# Nanobody design against a Corynebacterium DNA-binding helix-turn-helix protein

Target sequence: MDEQGIIPTLSLQQRMRIAREHLGLTQAKMARQIGISRATYASTEQGVRQPRPEELATLAAVTGISQHWLETGEMEKGEQ

Starting nanobody, numbered sequentially along the chain: QVQLVESGGGLVQAGGSLRLSCAASGFTFSIRLTAWFRRAPGKEREFVAAIDSRDGRTFYTDSVKGRFTISRDHAKNTVSLQMNSLRPEDTAVYYCATNSGSGAYTYWGQGTRVTVSA

This is the structural model for those sequences.
């Protein structure tokens, strides 16, 4: 039972899902764009499989979402 | 004001080539990613290719790998998409988009139409 007032950290898999859903993409469409099967993508979002670094980089490029945030859960220091 | 202007679209036979260009102006911040997206009639917009301005790294959707090449011309402040071995399924309006690296793509061009006939 979670304690009230605890703010849970997002997992890599949750951050991937957030990025995909932000663009309104299904798992099948995201998988196609990064070049893996839908089943493989689904396993990755479930945490059964770890994404390859190049897959995560491509997902970041597809979505425009920070690769650093995807990898770490933290935002880079704001820079111009 | 920020502007992205695409050019180079047109009609081409299957197997042919086209080169699209995206000219950026009015930006007061460093561009991180520049990308091409496309929207085919009746379909959702999809990612095609991107280039990172910091290190020149490129990214491609699987269906265009080996056929399309994204490149950047620093002197002209343009990003180009060389499209070779075109197929009818590449028919779409192609859009250029950019971000600052802090979020999703926020700046978009008006689009340039590419038609690939069988």
């Amino acid at each position: 039972m979670d304690e009230q007032g605890i703010i849970p950290t997002l997992s890599l898999q949750q951050r991937m899902r957030i990025a995909r859903e932000h663009l309104g993409l299904t798992q099948a469409k995201m998988a196609r764009q990064i070049g893996i099967s839908r089943a493989t993508y689904a396993s990755t979002e479930q945490g059964v499989r770890q994404p390859r670094p190049e897959e995560l980089a491509t997902l970041a490029a597809v979505t425009g979402i920070s690769q650093h945030w995807l990898e770490t859960g933290e935002m880079e220091k704001g820079e111009q | 004001q920020v502007q992205l202007v695409e050019s180079g679209g047109g009609l081409v036979q299957a197997g042919g080539s086209l080169r699209l260009s995206c000219a950026a102006s009015g930006f007061t911040f460093s561009i991180r990613l520049t990308a091409w997206f496309r929207r085919a009639p009746g379909k959702e917009r999809e990612f095609v290719a991107a280039i990172d301005s910091r290190d020149g790294r490129t990214f491609y959707t699987d269906s265009v790998k080996g056929r399309f090449t994204i490149s950047r011309d620093h002197a002209k402040n343009t990003v180009s998409l060389q499209m070779n071995s075109l197929r009818p399924e590449d028919t779409a309006v192609y859009y250029c988009a950019t971000n600052s690296g802090s979020g999703a793509y926020t700046y978009w061009g008006q689009g340039t139409r590419v038609t690939v006939s069988a």

All structures and binding outcomes here are predictions from modeled interfaces, not measurements.

## CDR1, CDR2 and the target helix around Ala61

Step 1 changes the binder's phenylalanine 29 to leucine, serine 30 to alanine, arginine 32 to glutamate and phenylalanine 59 to tyrosine. The first two lack lasting contacts, Arg32 forms a salt bridge with target Glu76, and Phe59 rests against target Ala57 and Ala61. The variant ranks far worse, with no reliable pose, so the start remains the parent sequence. Charge repulsion at position 32 may contribute.

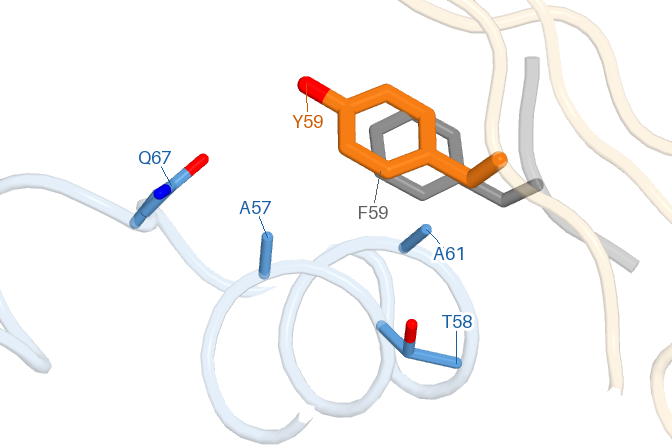
Phenylalanine 59 (gray) to tyrosine (orange), with target Ala57, Thr58 and Ala61 (blue). Each close-up shows one of several predicted models, with close polar atoms joined by dashes; some don't hold up in repeat predictions, and the text doesn't count them.

Step 2 changes arginine 32 to serine and leucine 33 to tyrosine. Arg32 pairs with target Glu76, while Leu33 only grazes target Ala60, Ala61 and Gly64. This ranks better and becomes the parent sequence. Ser32 gives up the salt bridge, but Tyr33 lies against the patch leucine scarcely reached. A broad ring probably covers these small residues better.

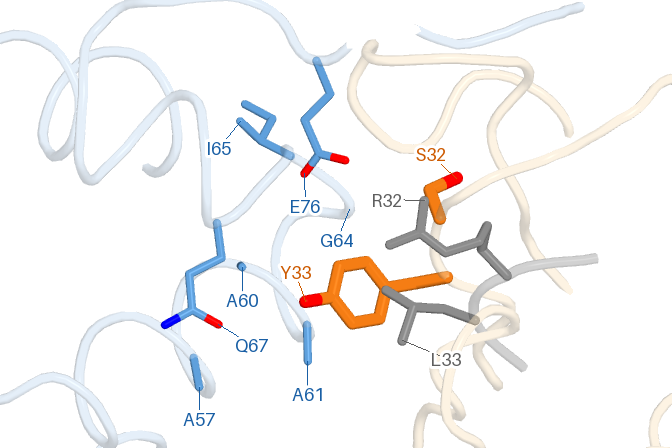
Leucine 33 to tyrosine and arginine 32 to serine, with target Ala60, Ala61, Gly64 and Glu76.

Step 3 changes tyrosine 33 to leucine on that patch, and alanine 50 to phenylalanine where it brushes target Ala61. The pair is predicted to diminish binding greatly and is dropped. No convincing pose emerges; lost coverage or crowding by the new ring could be responsible.

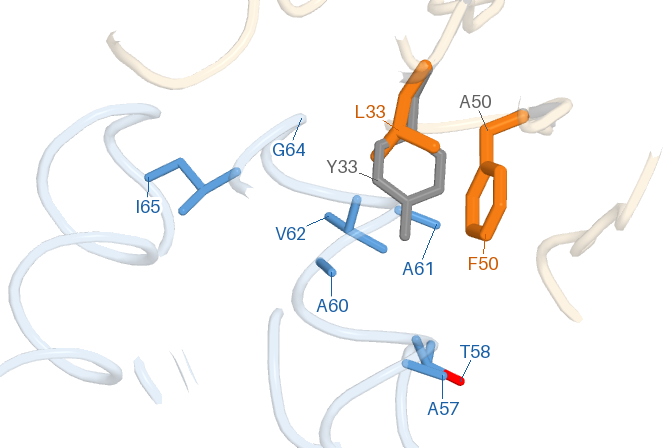
Tyrosine 33 to leucine and alanine 50 to phenylalanine, overlaid on the earlier pose near target Ala61.

Step 4 changes phenylalanine 59 to threonine and, in CDR3, glycine 101 to tyrosine. Phe59 covers target Ala57, Thr58 and Ala61; Gly101 skims target Glu79. The result ranks worse and is discarded. Thr59 reaches only Ala61 and Tyr101 hardly meets target Met75, suggesting an uncompensated loss of nonpolar packing.

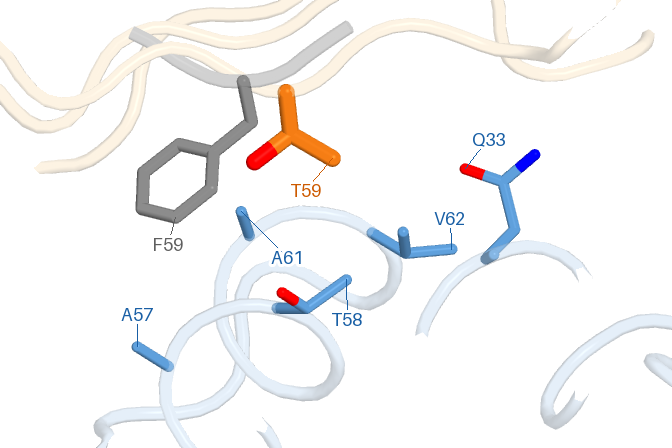
Phenylalanine 59 to threonine, with target Ala57, Thr58 and Ala61.

## CDR3 and the target loop around Gly64

Step 5 changes tyrosine 33 to histidine over target Ala60, Ala61 and Gly64, and alanine 104 to arginine against target His22 and Ile65. It ranks far worse, and the parent sequence stays. The pose is uncertain, but arginine may be too long for alanine's space.

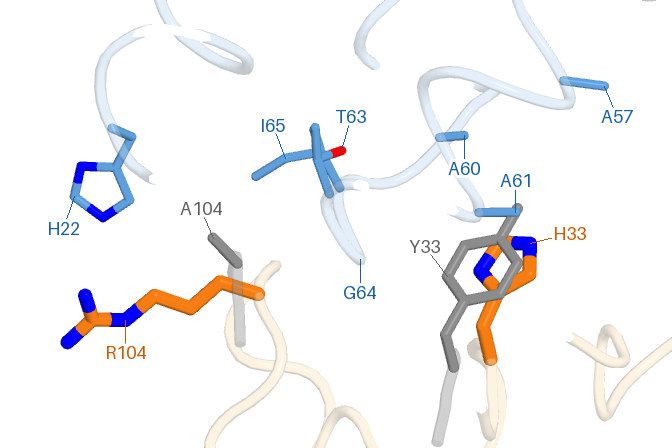
Alanine 104 to arginine and tyrosine 33 to histidine, with target His22, Ala61 and Ile65.

Step 6 changes asparagine 99 to serine and glycine 103 to leucine. Asn99 hydrogen-bonds to the backbone of target Gly64; Gly103 grazes target Gly64 and Ile65. Predicted to boost binding, both replacements carry forward. Ser99 keeps the bond and also nestles against Gly64, Leu103 stays peripheral, and binder Ser102 gains contact with target Trp69. The shorter serine may let the loop settle closer.

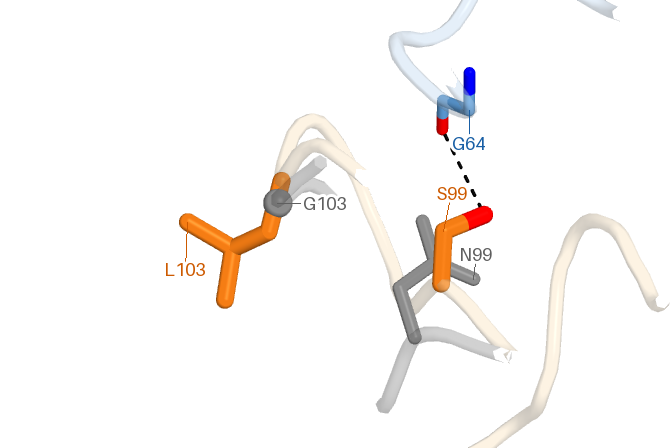
Asparagine 99 to serine and glycine 103 to leucine, with target Gly64.

Step 7 changes glycine 101 to asparagine and serine 102 to glycine. Gly101 brushes target Ser66 and Glu76; Ser102 contacts target Trp69 and Met75 and bonds to Glu76's backbone. The ranking hardly moves, and neither is kept. Both new residues touch the target only lightly, so Ser102's contacts seem dispensable.

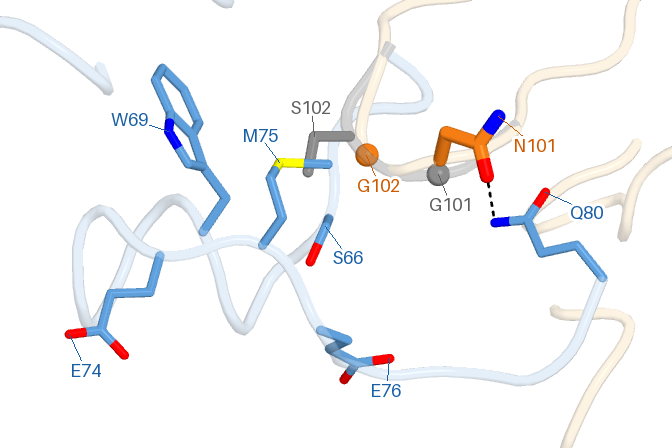
Serine 102 to glycine and glycine 101 to asparagine, with target Trp69, Met75 and Glu76.

Step 8 changes arginine 57 to glutamate, serine 99 to methionine and tyrosine 105 to arginine. Arg57, in CDR2, skims target Ala57, and Ser99 bonds to target Gly64. Tyr105 lies across target Ala61, Thr63 and Gly64, hydrogen-bonding to the backbone there. The variant ranks far worse and is dropped. It cannot be placed reliably, perhaps because both CDR3 footholds are disturbed.

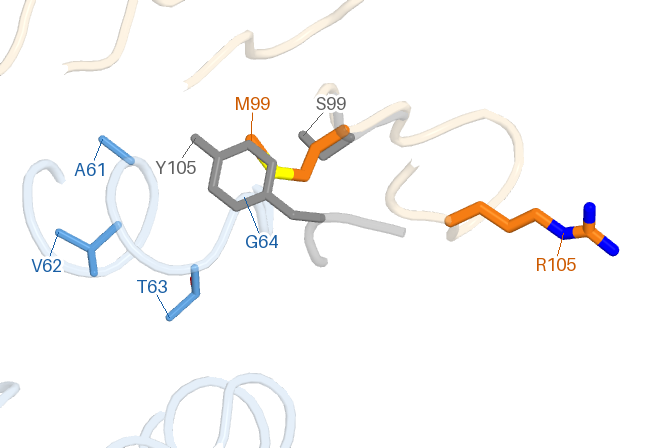
Tyrosine 105 to arginine and serine 99 to methionine, overlaid on the earlier pose near target Ala61 through Gly64.

## The rim and center of the interface

Step 9 changes serine 30 to asparagine and glycine 101 to threonine. Ser30 grazes target Glu79 and Gln80, and Gly101 target Ser66 and Glu76. Predicted binding is about the same, so the parent sequence stands. Asn30 has no lasting contact and Thr101 remains marginal, suggesting tolerant rim positions.

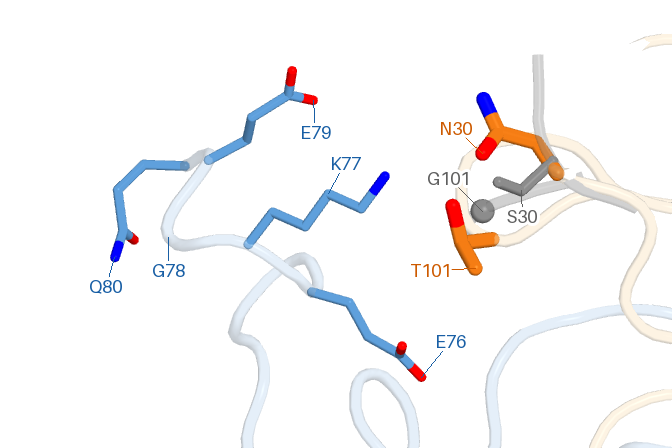
Glycine 101 to threonine and serine 30 to asparagine, with target Glu76 through Gln80.

Step 10 changes serine 30 to glycine, tyrosine 33 to phenylalanine, alanine 50 to threonine and arginine 57 to lysine. Tyr33 and Ala50 both meet target Ala61; the others make glancing contacts. The set ranks worse and is discarded. Phe33 and Thr50 preserve the packing and only the glancing contacts vanish, leaving the decline largely unexplained.

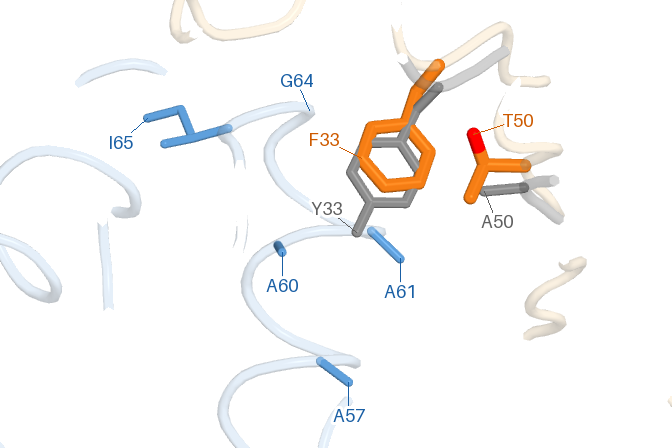
Tyrosine 33 to phenylalanine and alanine 50 to threonine, with target Ala60, Ala61 and Gly64.

Step 11 changes serine 99 to valine, leucine 103 to serine and alanine 104 to glycine. Ser99 bonds to target Gly64, Leu103 brushes it, and Ala104 rests against target His22 and Ile65. Predicted binding falls steeply, and none is kept. No dependable pose results; one possible cause is that valine's side chain cannot hydrogen-bond.

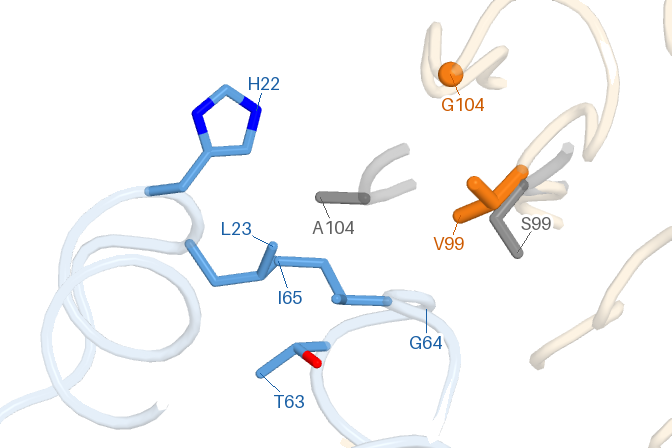
Alanine 104 to glycine and serine 99 to valine, overlaid on the earlier pose near target His22, Gly64 and Ile65.

Step 12 changes serine 30 to glycine and leucine 103 to glutamine, where the old residues skim the target's tail and Gly64 loop, respectively. It ranks about level with the parent sequence, which stays. Gly30 makes no lasting contact and Gln103 touches as lightly as leucine, so neither side chain appears important.

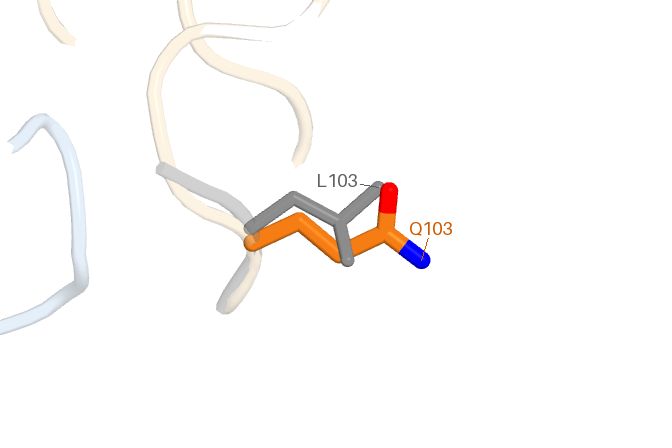
Leucine 103 to glutamine, with no target residue close enough to draw.

Step 13 changes serine 30 to alanine beside the target's tail, and serine 99 to glutamine at the bond to target Gly64. The pair ranks far worse and is dropped. Gln99 loses that bond, and binder Ser102 loses its packing against target Trp69 and Met75. Since position 30 tolerates other replacements, glutamine's length is the likelier cause.

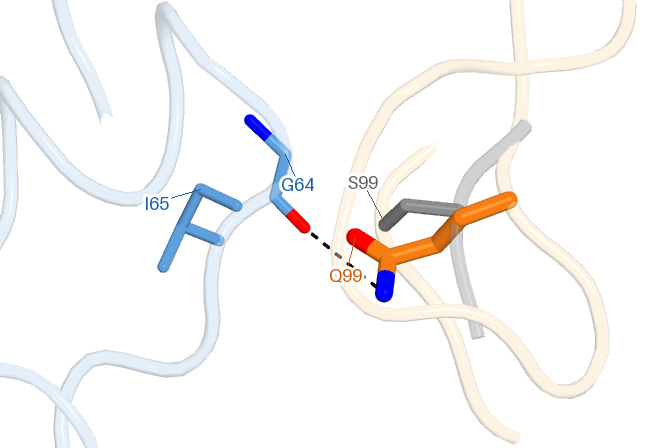
Serine 99 to glutamine, with target Gly64 and Ile65.

## The CDR3 backbone and its neighbors

Step 14 changes serine 30 to glycine, serine 102 to glycine, alanine 104 to glycine and threonine 106 to asparagine. Ser102 contacts target Trp69, Met75 and Glu76, Ala104 meets target His22 and Ile65, and the others touch little or nothing. This ranks better and becomes the parent sequence. Gly102 and Gly104 form backbone-to-backbone hydrogen bonds with target Ser66 and Gly64, respectively, although binder Tyr105 loses one with target Thr63. Glycine plausibly lets the main chains approach, but no replacement is isolated.

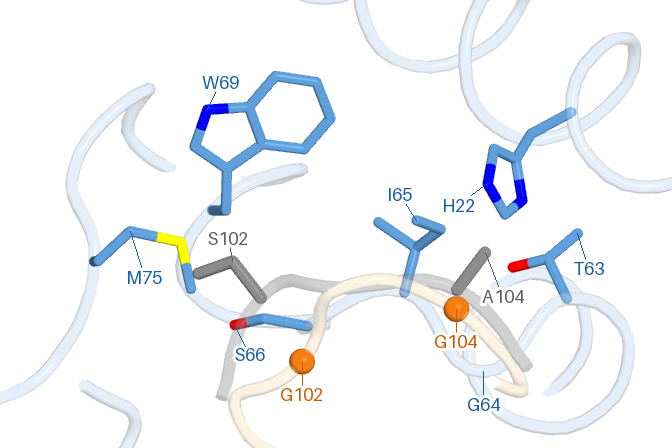
Serine 102 to glycine and alanine 104 to glycine, with target Gly64, Ile65 and Ser66.

Step 15 changes arginine 54 to isoleucine, glycine 102 to serine and glycine 104 to threonine. Arg54, in CDR2, forms a salt bridge with target Glu76, and the glycines hold those backbone bonds. Ranking far worse, the variant is discarded. Its pose is unresolved; losing the charge or crowding the backbone could each matter.

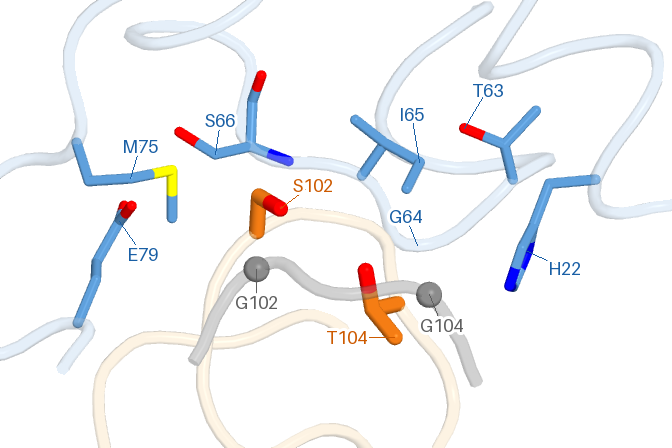
Glycine 104 to threonine and glycine 102 to serine, overlaid on the earlier pose near target Gly64 and Ser66.

Step 16 changes arginine 57 to tryptophan and tyrosine 105 to proline. Arg57 grazes target Glu54 and Ala57; Tyr105 bonds to target Ala61 and covers Thr63 and Gly64. These replacements are predicted to diminish binding sharply and are dropped. No trustworthy pose is found. Proline, lacking both the aromatic ring and a backbone NH, is the likelier cause.

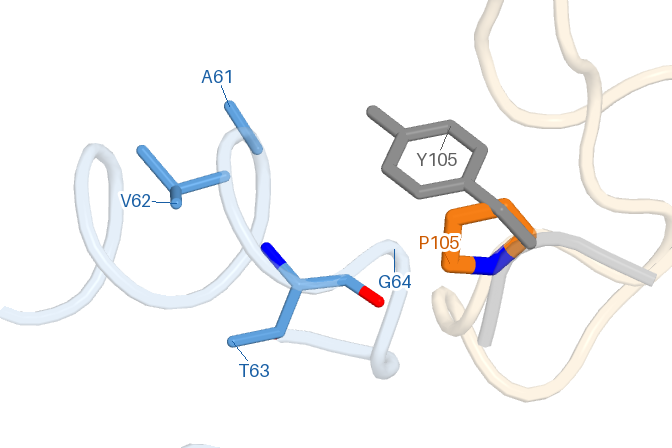
Tyrosine 105 to proline, overlaid on the earlier pose near target Ala61 through Gly64.

Step 17 changes phenylalanine 59 to asparagine over target Ala57, Thr58 and Ala61, and glycine 104 to leucine at the bond to target Gly64. It ranks far worse, leaving the parent sequence in place. Leu104 trades that bond for packing against target Ala19, His22, Thr63 and Ile65, while Asn59 retains only Ala61. The added packing apparently cannot offset the losses.

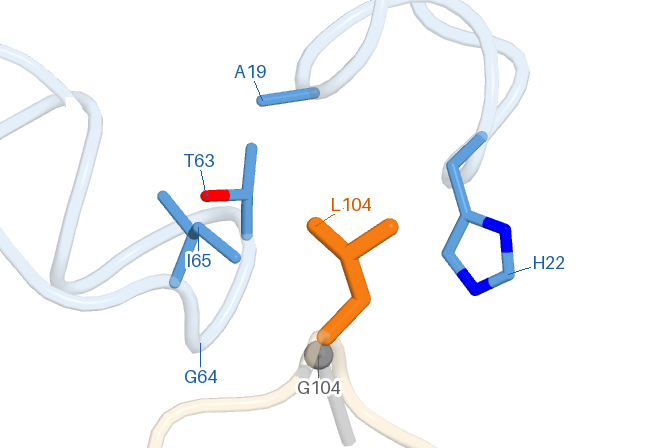
Glycine 104 to leucine, with target Ala19, His22, Gly64 and Ile65.

Step 18 changes aspartate 55 to serine in CDR2, plus serine 100 to valine and glycine 101 to asparagine. Only Gly101 reaches the target, brushing Met75 and Glu79. The combination is predicted to boost binding and is kept. Asn101 settles against target Glu79, and binder Tyr105 meets target Val62 and regains its bond with Thr63. Ser55 and Val100 lack lasting contacts but may act indirectly, since Asn101 brings no evident gain in step 7.

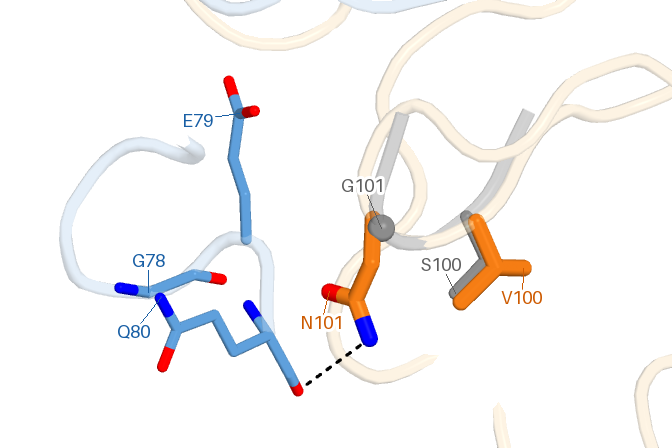
Glycine 101 to asparagine and serine 100 to valine, with target Gly78, Glu79 and Gln80.

## The whole interface

The best design comes from step 18. It ranks far better than the start, and its interface is confidently predicted.

Final sequence: QVQLVESGGGLVQAGGSLRLSCAASGFTFGISYTAWFRRAPGKEREFVAAIDSRSGRTFYTDSVKGRFTISRDHAKNTVSLQMNSLRPEDTAVYYCATSVNGLGYNYWGQGTRVTVSA

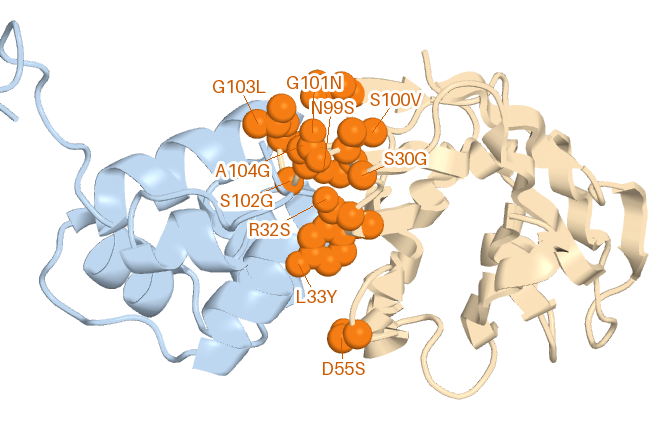
The final complex, with the target pale blue, the binder pale orange and side chains that differ from the start as orange spheres.

The predictions favor a binder that covers the target's Ala57 to Gly64 stretch with aromatic rings, here Tyr33, Phe59 and Tyr105. They also favor a close-fitting CDR3: a small hydrogen-bond donor at 99, and glycines at 102 and 104 that pair with the backbone of target Ser66 and Gly64. Around this core, binder Arg54 and Glu44 form salt bridges with target Glu76 and Lys29, while framework Phe37 and Phe47 add packing, although no step varies the framework.

Binder positions 30, 101 and 103 accept several side chains. Judging from these mostly combined replacements, the predictions disfavor removing the core rings, placing long or branched nonpolar side chains at 99, and adding bulk at 104.